Substitutions in a minibinder against an HTH hxlR-type domain-containing protein from Chloroflexota

Target sequence: MLPKTPSIRCPLGVISVGGKIKLNIGWYLLNGPKRFGDLLRLMPETSRQMLTLQLRDLEQLGIIERKVFPQIPARVEYSLSEYGKGLEPMLRQMQQWEEEFPWILR

Starting binder sequence: NDDDDDDGDDDGSASRSFKALRAAALVINQVLQKIRESGEPPSEEEIEIIKENVYIYRAALFQ

Here is the predicted structure of the unmutated complex.
């Protein structure tokens, strides 16, 4: 049974963009904690507002953790949770598919 | 053939997602392997199957 709708209520690129941003965040955090500014610099095509939304989604999913350091101004770092680290094989599988078949994520 | 039962998969909120991830990945890998072996560009049907399962995989990963 195929999904009956090829479209989402927004252009497909909106959902695809959000999912791609989440994959990129996951991939970057495999290398250790990152600050918001680090992630923003790694994804220069992504707006600050969009990155915030995706990080909140990943936090709500339990994939990443946000750590606030007690200083002024507050310092925030993101890292993979234990659950998120368990996703490493699946994150890397998607990376391998995209590398071999670039059309797979378009 | 039913050793995919999820008796050990209830140890977390993600057990259903892991099953969906694994099922989608199997389909994707099977179709991609056929494309590699044929040496031909993927057909429209093959692309559609792969993209549907990639969507499922991403949804399960981030759901």
């Amino acid at each position: 049974m195929l999904p009956k709708t090829p479209s989402i209520r927004c252009p497909l690129g909106v959902i695809s963009v959000g999912g791609k941003i989440k994959l990129n965040i996951g991939w970057y955090l495999l290398n250790g904690p990152k600050r918001f500014g680090d992630l923003l610099r790694l994804m220069p095509e992504t707006s600050r507002q969009m990155l915030t939304l995706q990080l909140r989604d990943l936090e709500q999913l339990g994939i990443i953790e946000r750590k606030v350091f007690p200083q002024i101004p507050a310092r925030v770092e993101y890292s993979l949770s234990e659950y998120g680290k368990g996703l490493e094989p699946m994150l890397r599988q998607m990376q391998q598919w995209e590398e071999e078949f670039p059309w797979i994520l378009r | 053939n039913d050793d995919d039962d999820d008796d050990g998969d209830d140890d977390g909120s993600a057990s259903r997602s892991f099953k969906a991830l694994r099922a989608a990945a199997l389909v994707i890998n099977q179709v991609l392997q056929k494309i590699r072996e044929s040496g031909e560009p993927p057909s429209e049907e093959e692309i559609e199957i792969i993209k549907e399962n990639v969507y499922i995989y991403r949804a399960a990963l981030f759901q």

The site is largely hydrophobic, combining the target's helical residues L23, L87, M90, M94 and W97 with loop residues such as F101, W103 and I104. The binder lays two helices across it. All structures and effects described here come from computation rather than measurement. Each step is compared with the baseline, the best design so far.

Problem. Would Y57->F, in the binder's second helix, make a stronger or a weaker candidate for binding?

Solution. Weaker, the prediction says, so the baseline stands. Y57 lies against the target's M90, M94 and W97 and hydrogen-bonds to the backbone of M90. Phenylalanine keeps the ring and its packing but has no hydroxyl to make that bond. The missing hydroxyl is a plausible cause, although the binder's V54 and L61 also lose some packing.

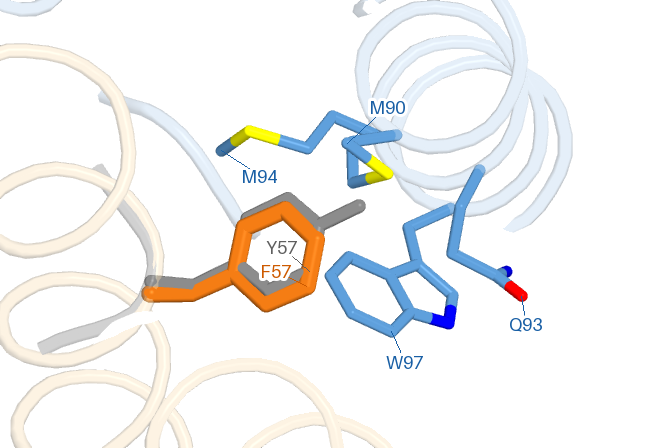
Y57->F beside the target's M90, Q93, M94 and W97, with the old side chain gray, the new one orange and target residues blue. Throughout, dashed lines are the polar contacts of just the one model drawn; the text counts only contacts that most of the models share.

Problem. True or false: R36->Y, in the binder's first helix, gives looser predicted binding than the baseline.

Solution. True, by a wide margin, and it is discarded. R36 forms a salt bridge with the target's E100, which uncharged tyrosine cannot reproduce. The variant cannot be placed reliably on the target, so its contacts are unknown, but the result suggests that the charge pair matters.

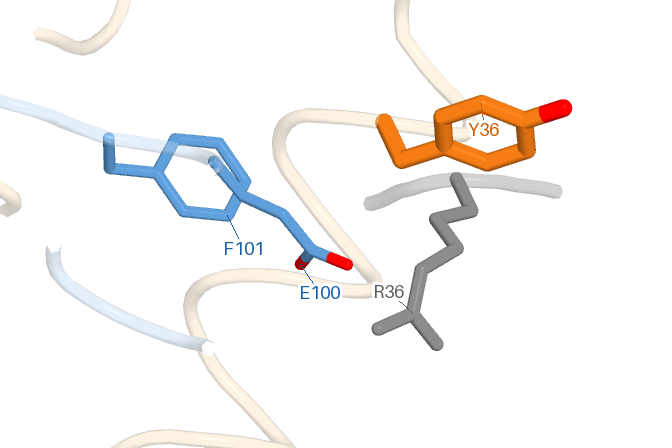
R36->Y near the target's E100 and F101.

Problem. Is P42->Y, in the loop between the binder's helices, worth synthesizing for tighter binding?

Solution. No, it probably binds far worse. P42 rests against the target's W103, while the tyrosine variant has no dependable modelled arrangement. A large ring may not fit here, or may disturb the turn between the helices. Proline stays.

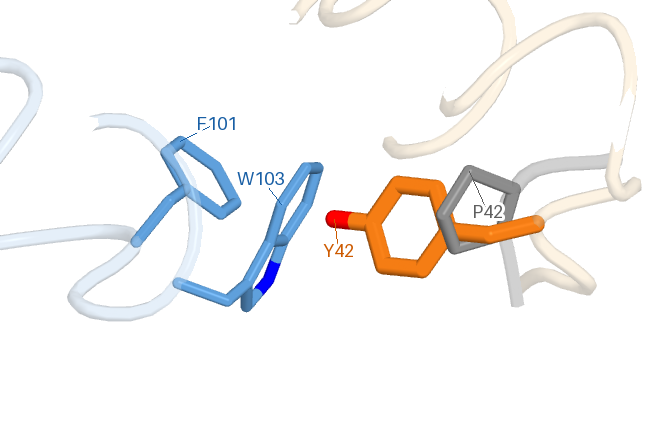
P42->Y near the target's F101 and W103.

Problem. Do I28->D in the binder's first helix and Q63->E at its C-terminus strengthen or weaken the candidate?

Solution. They weaken predicted binding greatly, and neither is kept. I28 contacts the target's W97, whereas Q63 only grazes the target's L61. The new complex is too uncertain to interpret. Putting a charged carboxylate against a hydrophobic ring is a likely problem, but the two substitutions are not tested separately.

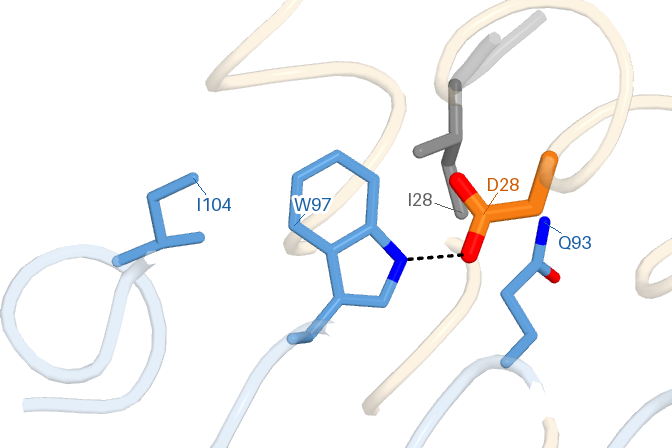
I28->D with the target's Q93, W97 and I104.

Problem. True or false: P42->N, in the binder's connecting loop, is expected to bind less tightly than the baseline.

Solution. False; predicted binding is roughly equal, and the baseline is unchanged. Asparagine meets the target's W103 just as proline does. Proline's rigidity therefore seems dispensable, which makes bulk the likelier reason for tyrosine's result here.

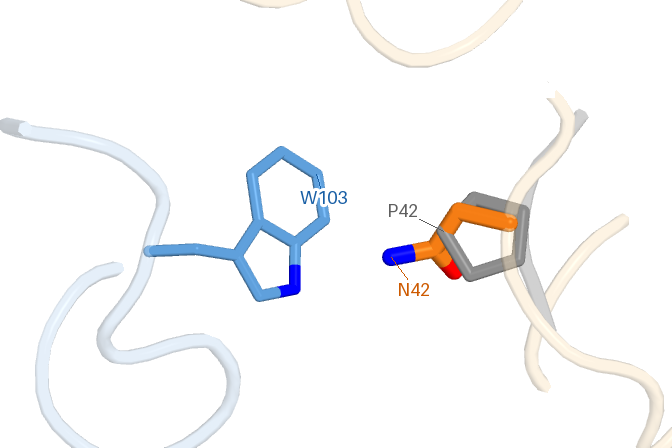
P42->N by the target's W103, with the old binder superimposed on the new pose.

Problem. If tighter binding is the goal, is L32->A in the binder's first helix worth making?

Solution. Yes, it is predicted to bind better, and it becomes the baseline. L32 touches the target's W97 and F101, while alanine reaches only F101. However, the binder's I35 and I50 now also contact F101, though its L61 loses the target's L91. The smaller side chain may let F101 settle between the binder's helices, so trimming one residue can improve the fit of its neighbors.

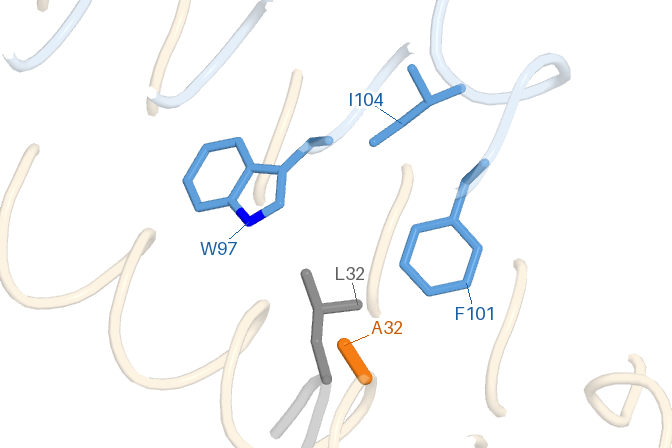
L32->A among the target's W97, F101 and I104.

Problem. Would Y57->V, in the binder's second helix, give a stronger or a weaker candidate?

Solution. Weaker, according to the prediction, and tyrosine stays. Valine still touches the target's M90 and M94 but loses W97 and the hydrogen bond to M90. The binder's R58 gains contact with the target's M94 and a bond to the backbone of S16, apparently too little to compensate. Tyrosine's reach and hydroxyl may both be useful.

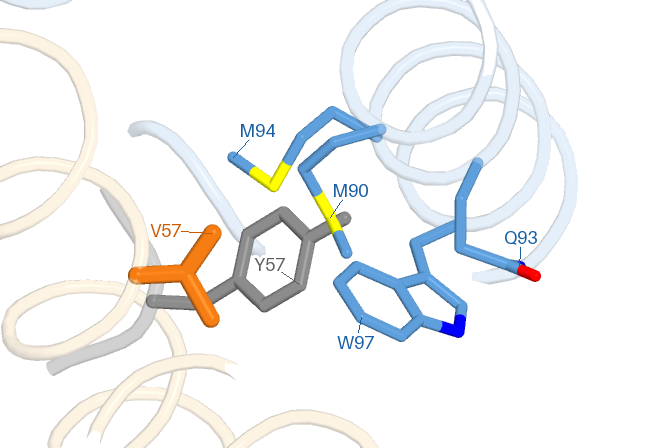
Y57->V beside the target's M90, Q93, M94 and W97.

Problem. True or false: L21->M, in the binder's first helix, loosens predicted binding.

Solution. False; it comes out about equal and is not adopted. Both leucine and methionine lie against the target's M90, and the binder's K51 picks up a hydrogen bond to the backbone of the target's R106. Either medium-sized hydrophobic side chain seems adequate at position 21.

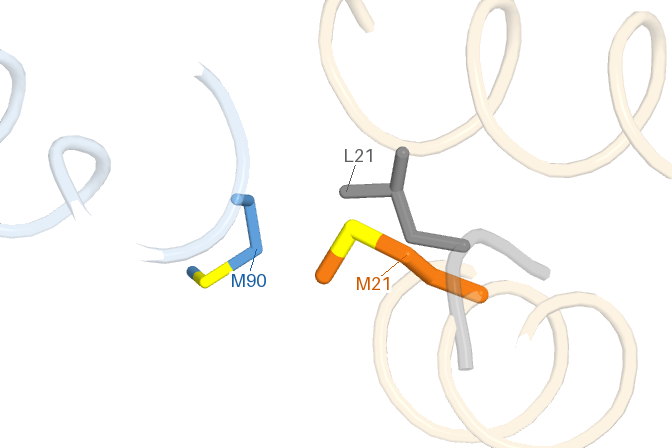
L21->M next to the target's M90, with the old binder overlaid on the new pose.

Problem. Is a binder with R36->Y in the first helix and Y55->M in the second worth synthesizing?

Solution. No, its predicted binding is much worse, and the baseline holds. M55 preserves the contact Y55 makes with the target's L12, but Y36 gives up the E100 salt bridge and finds no lasting partner. The binder's L21 contact and Y57 hydrogen bond with the target's M90 also disappear. Since R36->Y alone is very damaging in the starting design, it is the likelier cause.

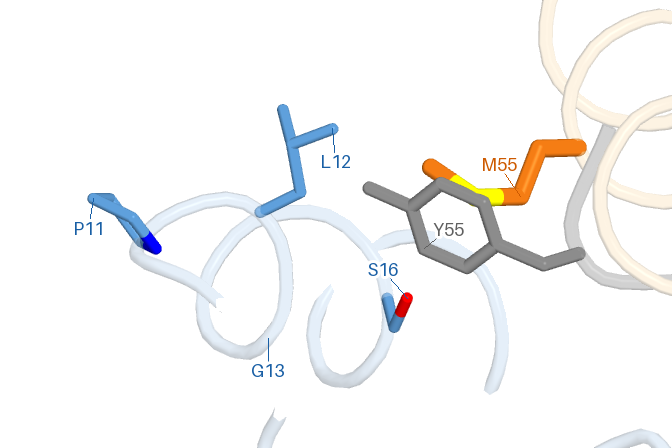
Y55->M near the target's P11, L12, G13 and S16.

Problem. Would S13->A in the binder's first helix, with Y57->A in its second, strengthen or weaken binding?

Solution. The pair is predicted to weaken it sharply and is dropped. Position 13 makes no persistent target contact with either residue. A57 retains only the target's W97, losing M90 and M94, and the binder shifts on the site. The other results at position 57 point toward the lost tyrosine, though this step does not isolate it.

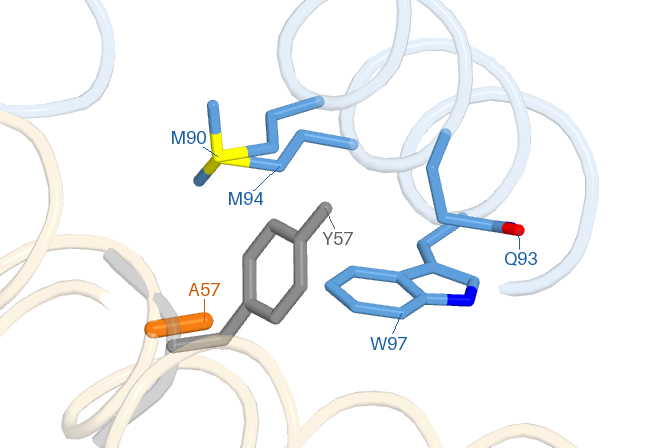
Y57->A beside the target's M90, Q93, M94 and W97.

Problem. True or false: D6->S in the binder's N-terminal loop, with R58->H in its second helix, gives looser predicted binding.

Solution. False; it is predicted to bind more tightly, and both substitutions enter the baseline. Position 6 has no regular target contact before or after. Histidine keeps arginine's contacts with the target's G19 and L23, adding I15 and a hydrogen bond to the backbone of G19. The binder's Y55 also gains the target's G13 and V14, and its K51 bonds to the backbone of R106. A compact polar ring may suit this spot better than a long charged chain, but a contribution from D6->S cannot be excluded.

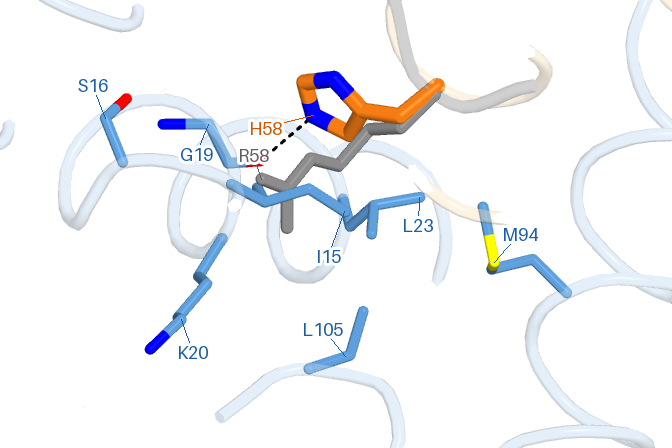
R58->H among target residues including I15, G19, K20 and L23.

Problem. Are K51->R and V54->K, both in the binder's second helix, worth making together for tighter binding?

Solution. No, predicted binding falls steeply, so neither is kept. K51 contacts the target's W103 and hydrogen-bonds to the backbone of R106, while arginine only brushes G13 and I104. V54 sits against the target's M94 and I104, and lysine keeps only M94. The binder's I35 and I50 also lose packing. A charge in valine's hydrophobic setting could be costly, but either substitution may be responsible.

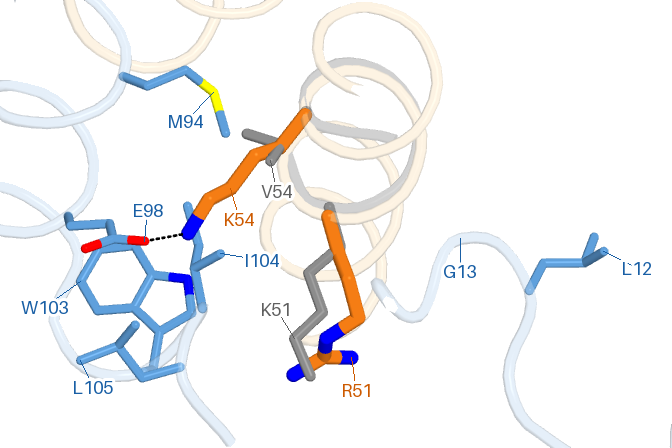
V54->K and K51->R near the target's G13, M94, W103 and I104.

Problem. Is the binder a stronger or a weaker candidate with A32->K in its first helix?

Solution. Weaker, the prediction suggests, and alanine remains. Lysine keeps the target's F101 and adds a salt bridge with E100. Yet the binder's I35 loses F101, its N29 loses packing against W97, and its Y57 loses the bond to M90. With leucine also trailing alanine, position 32 seems to need a small side chain more than an extra interaction.

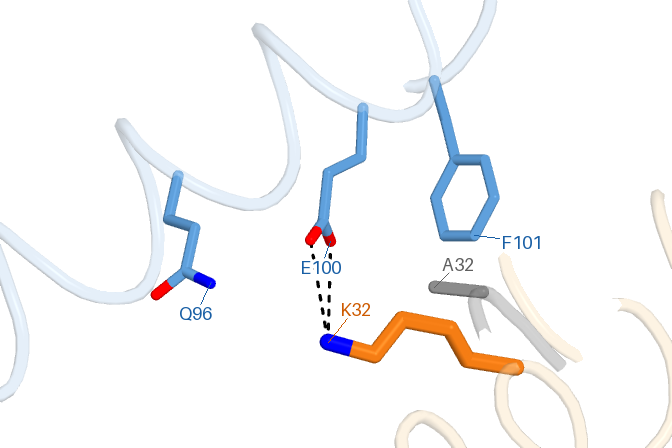
A32->K near the target's Q96, E100 and F101.

Problem. True or false: D7->N with G8->P, in the binder's N-terminal loop, lowers predicted affinity.

Solution. False; the prediction is about level, and the baseline stays. Neither position holds a contact with the target before or after, which may explain why removing a charge and stiffening the chain make so little difference.

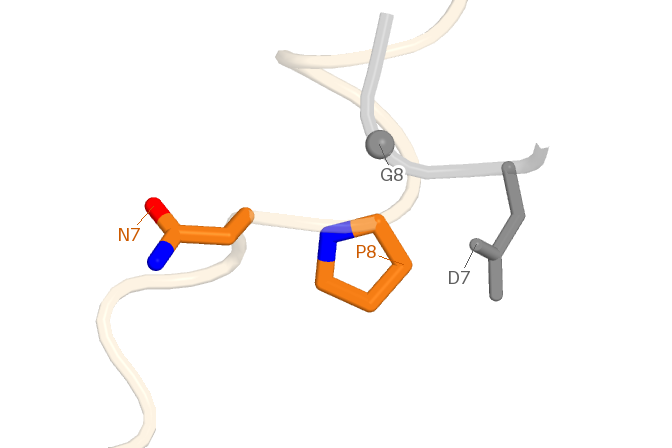
D7->N and G8->P, with the old binder overlaid on the new pose and no target residue near enough to draw.

Problem. Is the binder's G8->P worth synthesizing on its own?

Solution. Probably not; predicted binding looks unchanged, and glycine stays. Neither residue engages the target consistently. This also argues against two opposing effects having cancelled in the previous step.

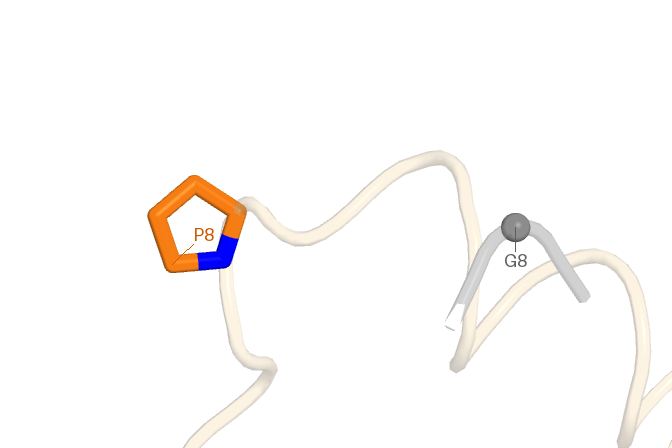
G8->P, with the old binder overlaid on the new pose and no target residue within drawing range.

Problem. Would L61->M, near the end of the binder's second helix, make a stronger or a weaker candidate?

Solution. Neither; it is predicted to be equivalent and is not adopted. Leucine contacts the target's L87 and M90, while methionine contacts M90, L91 and M94, exchanging one hydrophobic fit for another. The binder's Y57 loses its bond to M90 without an evident penalty, so that bond is not decisive in every setting.

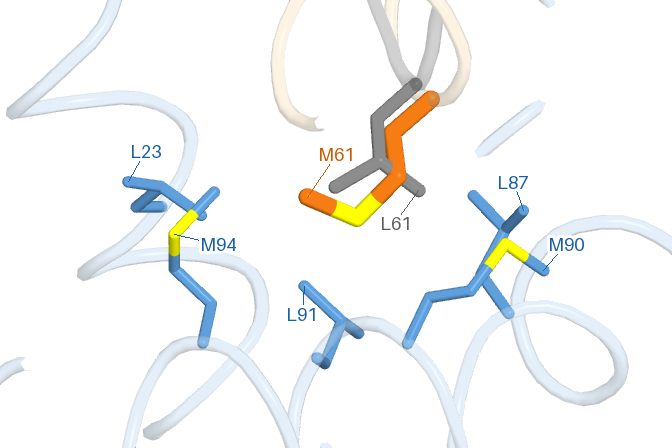
L61->M among the target's L23, L87, M90, L91 and M94.

Problem. True or false: E48->R with H58->N, both in the binder's second helix, is expected to bind less tightly.

Solution. False; predicted binding is much the same, and the baseline is retained. Position 48 forms no stable target contact with either charge. Asparagine at 58 keeps the target's I15 but loses L23 and G19, including the hydrogen bond. The contacts do not explain why this costs so little, and they caution against crediting the earlier gain to histidine's bond.

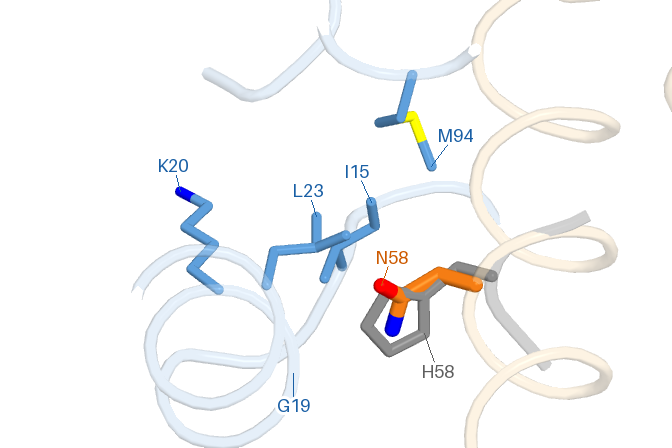
H58->N near the target's I15, G19, K20, L23 and M94.

Problem. Is I50->L, in the binder's second helix, worth making for tighter binding?

Solution. Probably not; the prediction hardly moves, and isoleucine stays. Both isomers nestle against the target's F101, W103 and I104. Some contacts shift elsewhere, and the binder's Y57 again loses its hydrogen bond. Hydrophobic bulk appears to matter more here than where the side chain branches.

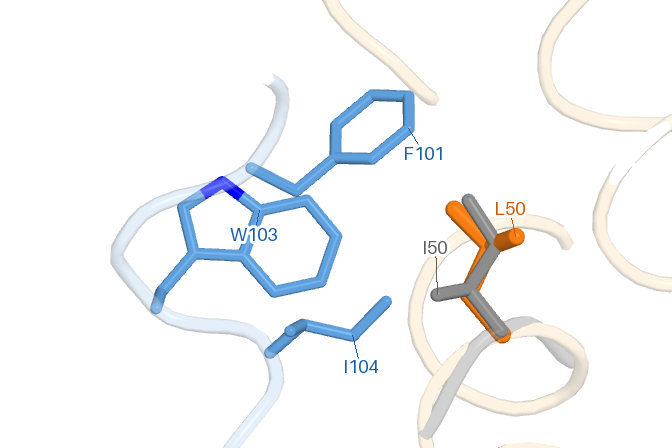
I50->L against the target's F101, W103 and I104.

Problem. Do I35->M in the binder's first helix and Q63->D at its C-terminus make a stronger or a weaker candidate?

Solution. Weaker, as predicted binding drops, and neither is kept. Methionine still contacts the target's F101, and position 63 still only skims the target's L61. The binder's P42 loses the target's W103, while its E52 gains a salt bridge with the target's R9. Looser packing around W103 might contribute, but the contacts do not show which substitution is responsible.

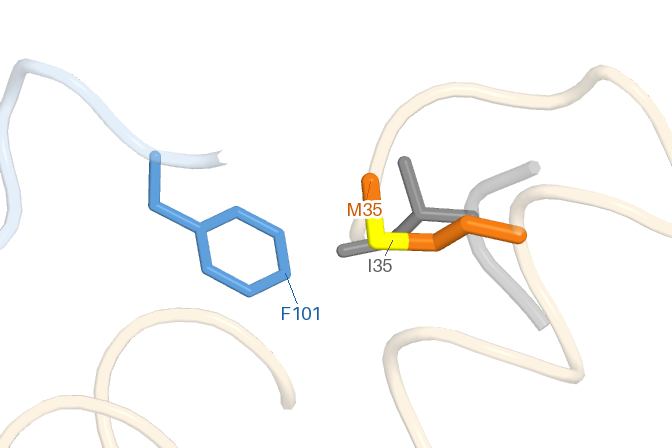
I35->M next to the target's F101.

The best design carries D6->S, L32->A and R58->H. Its interface is modelled with confidence, and its predicted binding is far better than that of the starting design.

Final binder sequence: NDDDDSDGDDDGSASRSFKALRAAALVINQVAQKIRESGEPPSEEEIEIIKENVYIYHAALFQ

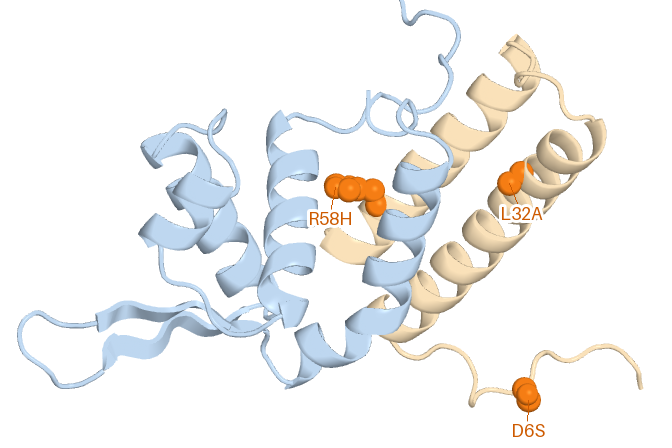
The whole final complex, with the target pale blue, the binder pale orange and the side chains that differ from the start as orange spheres.

The predictions favor a close hydrophobic fit supported by a few polar contacts. Around the target's W97, F101, W103 and I104, they favor a small residue at binder position 32, with I28, I35, I50 and V54 supplying the surrounding packing. Binder Y57 spans the target's M90, M94 and W97 and outperforms each replacement tried. Binder R36 pairs with the target's E100, K51 bonds to the backbone of R106, and a compact polar residue such as histidine suits position 58. The binder's N29 and F62 also sit in the interface but are untested.

The predictions tolerate similar hydrophobic residues at binder positions 21, 50 and 61, asparagine at 42, and the changes tried at 7 and 8. They disfavor longer side chains at 32, tyrosine at 36 or 42, and loss of the tyrosine at 57. On the weaker evidence of paired substitutions, they also argue against charges at 28 and 54, where the binder meets the target's hydrophobic surface.